A methionine, with its long, flexible, sulfur-bearing side chain, lay on a strand in the middle of the binding site. The target was a bacterial MoaD/ThiS family protein, and the binder a helical minibinder of 67 residues. Every structure and outcome here came from computation, and none was measured.

Target sequence: MDITLKFTAQIKDVVGKASDTVTANDGTNLQQLLTNLGGIYGERFKAILFDEKGAYRHSNLIVINQSQVNYEDNVTLADGMEITLMSPISGG

Starting binder: SSRLDSNVERVIRFLEEFPDDPRARYYIRMLRLLKRDRSPEARERLRRLRPKAIKFLIEKEEEEDSQ

That methionine, Met86, formed a nonpolar patch with the target's Leu61, Val63 and Pro88, bordered by polar residues such as Gln68 and Asn70. The binder met this surface with its first and third helices. Each candidate made swaps in the working design, the best binder so far, and was compared with it.

Under N7D and E17V, both in the first helix, predicted affinity moved sharply downward. Binder Asn7 had lain against target Gln68, with a backbone hydrogen bond, while binder Glu17 had touched target Pro88 and bonded to the backbone of Ile89. The candidate could not be placed reliably, so no new contacts explained the drop.

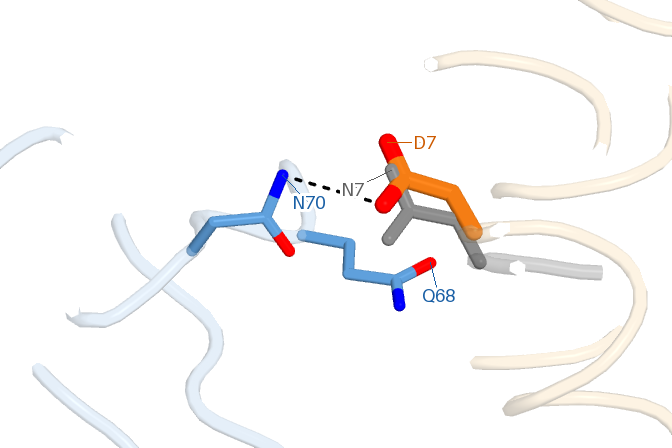
The N7D swap near Gln68 and Asn70, with the old side chain gray, the new one orange and target residues blue. These views use one predicted model apiece and draw its polar contacts as dashes; the text goes by what most predictions agree on, which may be fewer bonds.

The F14I and I58L variant's modelled grip was tighter than before. In the first helix, Ile14 kept the phenylalanine's contacts with target Leu61, Met86, Ser87 and Pro88, giving up Asn60. In the third, Leu58 reached target Val63, Gln66, Thr84 and Met86, where isoleucine had found no steady partner. Binder Val11 and Leu57 joined the patch, and binder Arg10 traded target Leu61 for a hydrogen bond to Asn70. Fuller nonpolar coverage probably helped, though the swaps shared the credit. This became the working design.

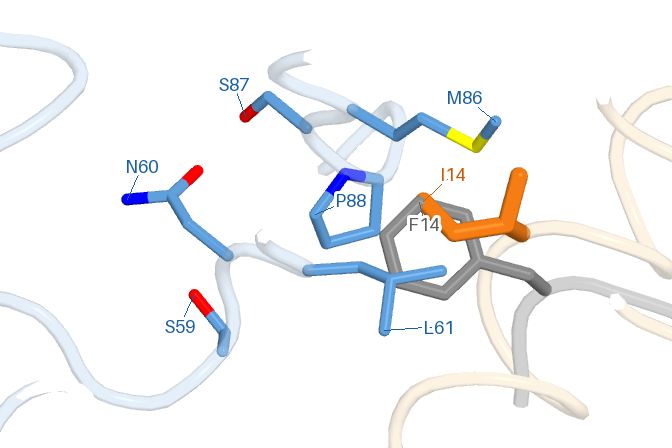
F14I beside target Leu61, Met86, Ser87 and Pro88.

What R13K and I14T did, basically, was reduce predicted binding by a wide margin. Binder position 13 only grazed target Pro88 either way. Thr14 held target Leu61 and Met86 but lost Ser87 and Pro88, and binder Val11 left Leu61. A hydroxyl group may have been costly to bury on this greasy surface.

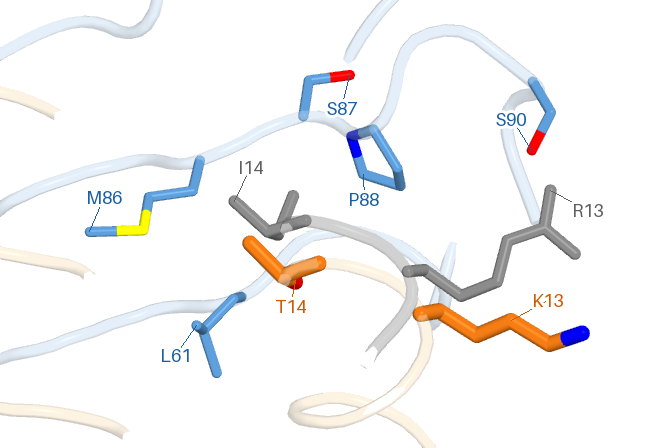
I14T and R13K near target Leu61, Met86 and Pro88.

Under E62M and D65P, near the end of the third helix, computed affinity hardly moved, and the working design stayed. Binder position 62 merely brushed target Lys6 before and after. Proline removed binder Asp65's salt bridge to target Lys12, suggesting that this peripheral charge pair contributed little.

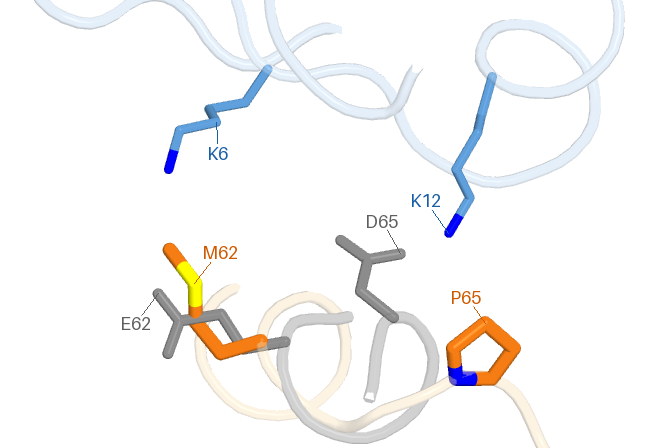
D65P and E62M near target Lys6 and Lys12, with the old binder laid onto the new pose.

The I14K and E61K variant's predicted grip was looser than before. Binder Lys14 still touched target Leu61 and Met86 and bonded to the backbone of Ser59, Met86 and Ser87. Binder Lys61 lost glutamate's salt bridge to target Lys12, while spreading from Thr8 onto Lys6, Phe7 and Thr84. The new contacts may not have repaid placing one charge on a nonpolar patch and another near target lysines.

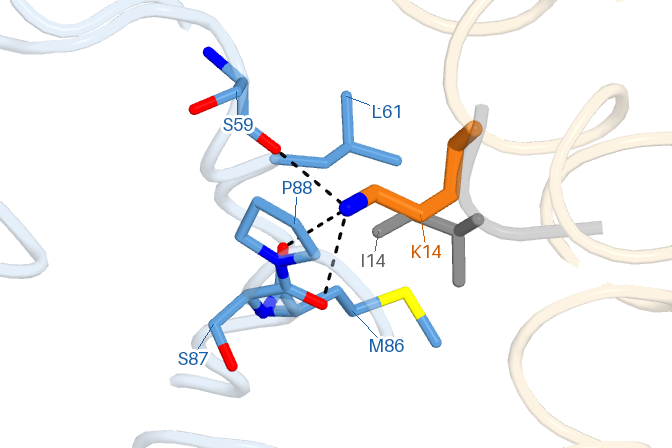
I14K among target Ser59, Leu61, Met86 and Ser87.

What N7S and V11I did was greatly reduce expected binding. Binder Ser7 formed a hydrogen bond to target Gln68 but lost asparagine's packing and backbone bond there, and binder Arg50's bond to Gln68 vanished too. Binder Ile11 touched target Leu61 as valine had. Disruption around Gln68 was a plausible cause.

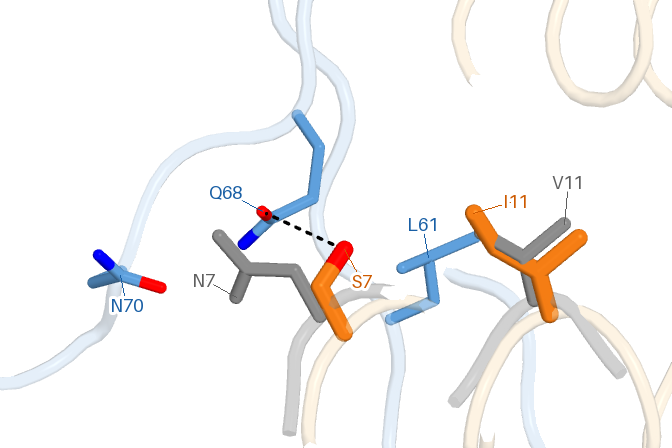
N7S and V11I beside target Leu61, Gln68 and Asn70.

Under R10T and I14L, modelled affinity moved steeply downward. Binder Thr10 kept arginine's bond to the backbone of target His58 and touched Leu61, but lost Asn70, which binder Asn7 picked up. Binder Leu14 lost target Met86, and binder Leu58 slipped off Val63. Leucine branches farther from the backbone than isoleucine and may have fitted differently, although the shortened position 10 could equally have been responsible.

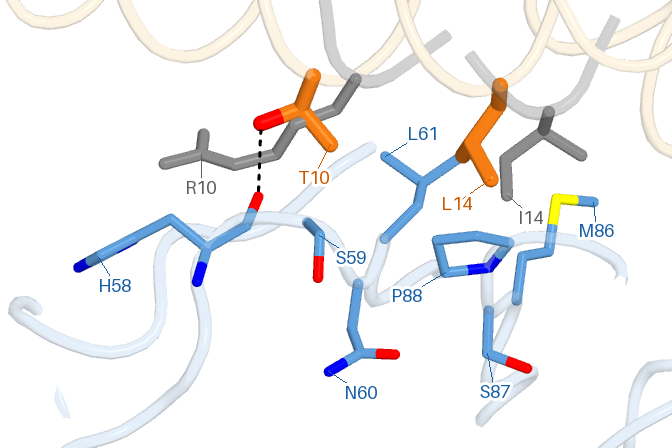
R10T and I14L near target His58, Leu61, Met86 and Pro88.

The R3A and D65L variant's computed grip was looser than before. Early in the first helix, Arg3 had only skimmed target Asn70 and Glu72 in this comparison, and alanine made no lasting contact. Binder Leu65 replaced the salt bridge with packing against target Lys12 and Ala18. Since proline had removed that bridge without evident cost, its loss was a poor explanation.

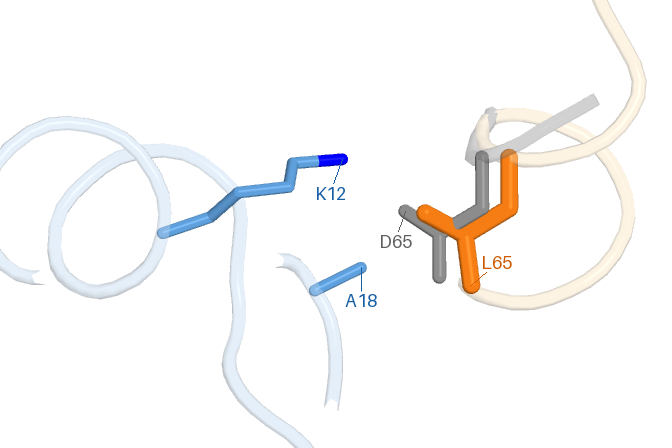
D65L beside target Lys12 and Ala18.

What R13M and R50V did was cut predicted binding severely. Binder Met13 settled against target Ser59, Pro88 and Gly92, where arginine had scarcely touched Pro88. In the third helix, Val50 could not supply arginine's hydrogen bond to target Gln68, and binder Asn7's backbone bond there gave way to a different hydrogen bond. Packing at the rim apparently could not offset this disturbance.

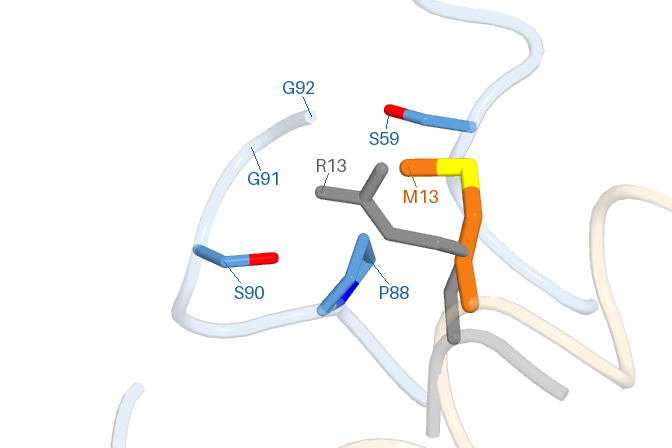
R13M near target Ser59, Pro88 and Gly92.

Under V11Q and I54L, expected affinity moved far downward. Binder Gln11 barely reached target Leu61, on which valine had rested. In the third helix, Leu54 kept isoleucine's contacts with target Val63 and Gln68 and added Ser67, but binder Asn7 lost its backbone bond to Gln68. The changed shapes may have unsettled the helices around that glutamine.

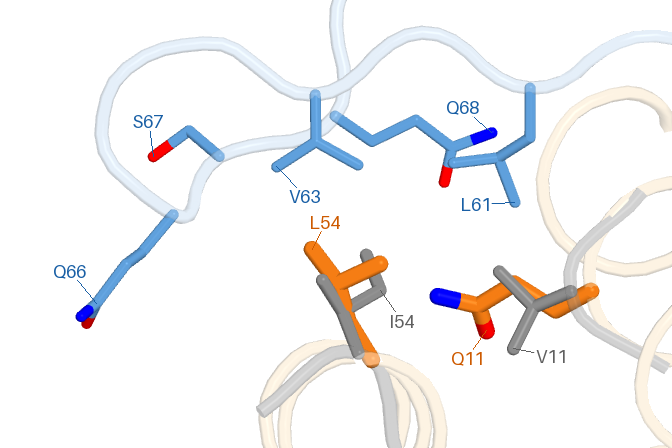
I54L and V11Q beside target Leu61, Val63, Ser67 and Gln68.

The R13G and E17V variant's predicted grip was tighter than before. Binder Gly13, like arginine, hardly met target Pro88. Binder Val17 gave up glutamate's bond to the backbone of target Ile89 and lay against both Pro88 and Ile89, while binder Val11 eased off Leu61. Valine plausibly suited this nonpolar loop, though E17V had also been in the poor first candidate, with a different partner and background. Both swaps entered the working design.

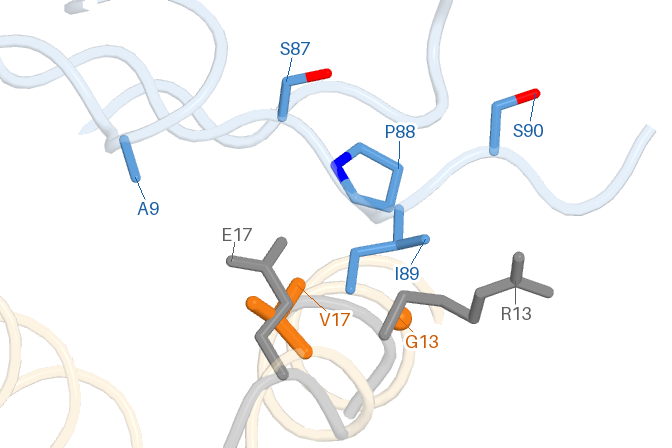
E17V and R13G beside target Pro88 and Ile89.

What N7D and I14V did was leave modelled binding about as it was, so neither was kept. Binder Asp7 preserved asparagine's contacts with target Gln68 and added a bond to Asn70. Binder Val14 covered only target Leu61 and Met86, while binder Val11 regained Leu61. Threonine had made the same contacts at position 14, hinting that polarity, more than size, had counted against it.

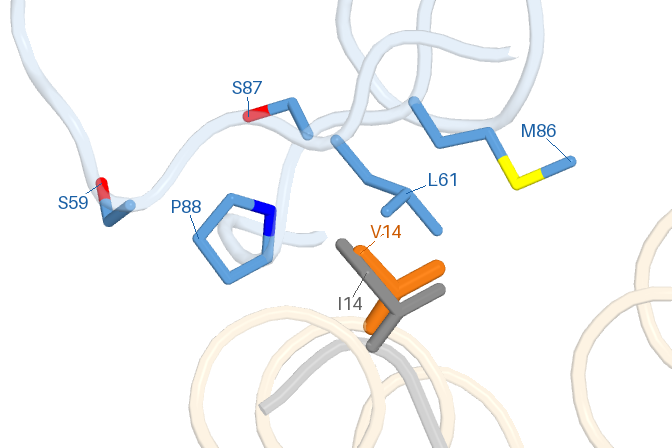
I14V near target Leu61, Met86, Ser87 and Pro88.

Under R3F and E61W, computed affinity moved downward. Binder Arg3 now had a salt bridge to target Asp73, which phenylalanine lost without finding another partner. Binder Trp61 extended from target Thr8 onto Lys6, Phe7 and Ala18 and bonded to Phe7's backbone. As with lysine there, a broader footprint did not bring a better result.

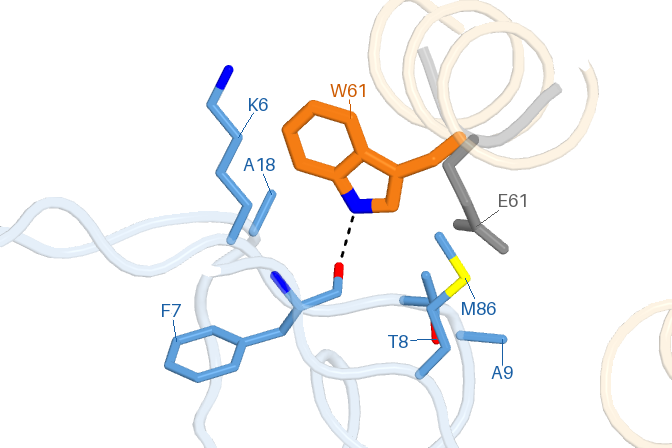
E61W among target Lys6, Phe7, Thr8 and Ala18.

The I14W and L58S variant's expected grip was much looser than before. Binder Ile14 and Leu58 had both covered target Met86, and without them no dependable arrangement emerged. Tryptophan may have been too bulky, and serine too small and polar, for the central patch.

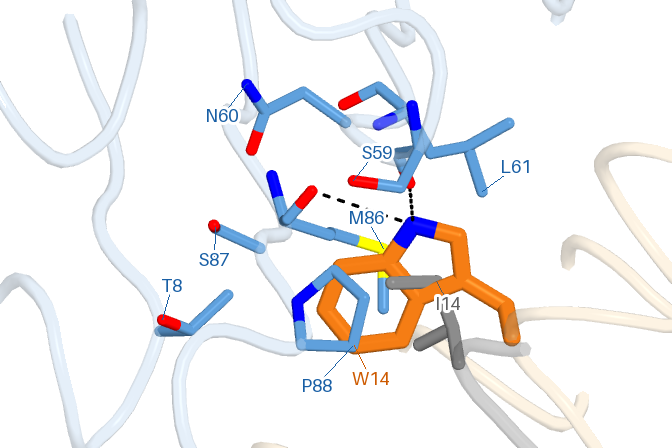
I14W near target Leu61, Met86 and Pro88.

What N7E and V11F did was reduce predicted binding heavily. Binder Glu7 still touched target Gln68 but lacked the backbone bond. Binder Phe11 pressed on target Leu61 and Gln68, which valine had only grazed. Binder Arg10 and Arg50 lost their respective bonds to target Asn70 and Gln68, suggesting that added bulk displaced the polar network.

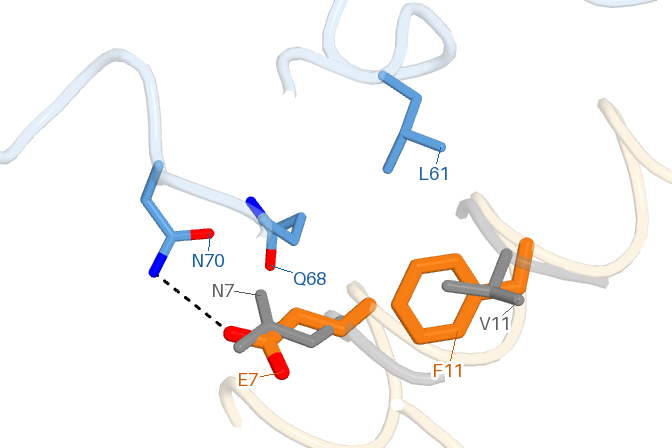
N7E and V11F beside target Leu61, Gln68 and Asn70.

Under N7D and I54V, modelled affinity stayed roughly level, and the working design stood. Binder Asp7 again preserved the contacts with target Gln68. Binder Val54 kept target Val63 but withdrew from Gln68, against which binder Arg50 now packed. A smaller side chain with isoleucine's branching seemed acceptable here.

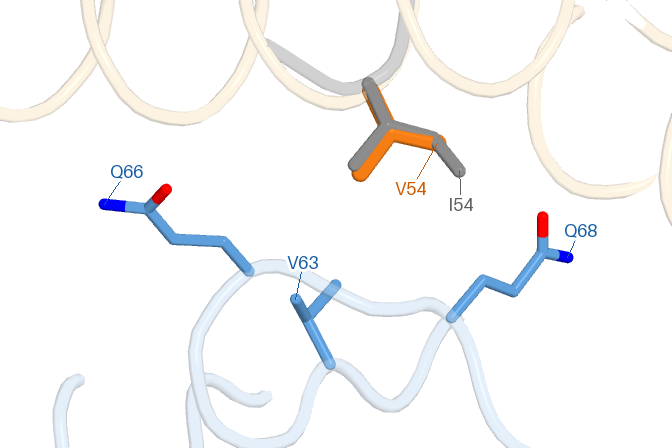
I54V near target Val63, Gln66 and Gln68.

The R50K and I54Y variant's computed grip was far looser than before. Binder Arg50 had bonded to target Gln68, and binder Ile54 had rested on Val63 and Gln68. The candidate yielded no trustworthy complex, so crowding by the tyrosine ring remained only a possibility.

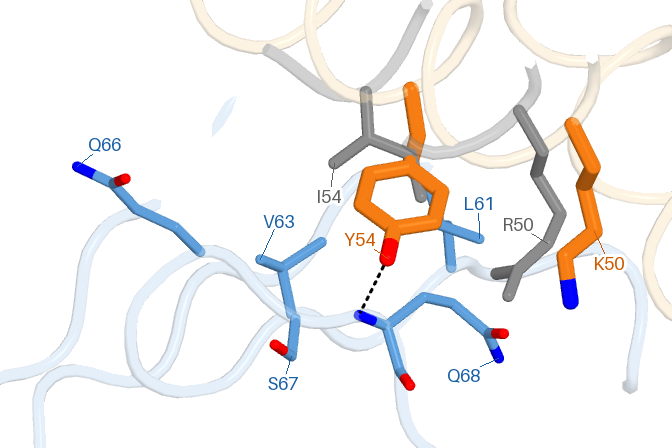
I54Y and R50K near target Val63 and Gln68.

The best design overall carried R13G, F14I, E17V and I58L. It was predicted to bind far better than the starting binder, with a confidently modelled interface.

Final binder: SSRLDSNVERVIGILEVFPDDPRARYYIRMLRLLKRDRSPEARERLRRLRPKAIKFLLEKEEEEDSQ

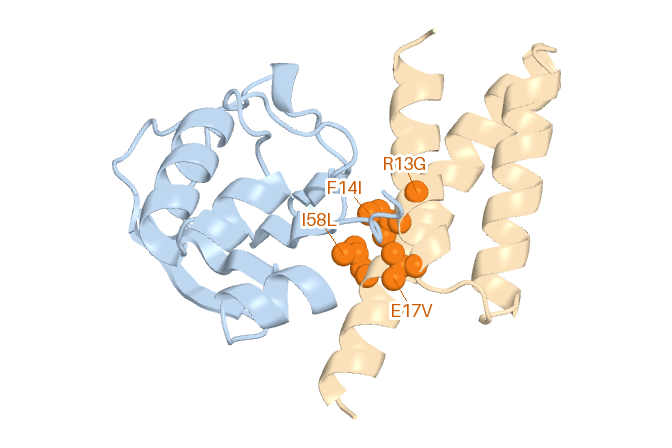
The final complex, with the target pale blue, the binder pale orange and side chains that differ from the start as orange spheres.

The predictions favored aliphatic side chains over the target's nonpolar patch: isoleucine or valine at binder position 14 on Leu61 and Met86, the same at 54 on Val63, leucines at 57 and 58 around Met86, and valine at 17 against Pro88 and Ile89, alongside Gly13. At the polar border, they favored Asn7, or aspartate in the later background, together with Arg50 at target Gln68, and Arg10 reaching target His58 and Asn70. Binder Arg3 and Glu61 seemed worth keeping, while Asp65's salt bridge looked dispensable.

Because swaps came in pairs, the warnings were inferences. The predictions disfavored polar residues or tryptophan at binder position 14, anything larger than valine at 11, leucine or tyrosine at 54, and changes that broke the hydrogen bonds to target Gln68, even when they added contacts elsewhere.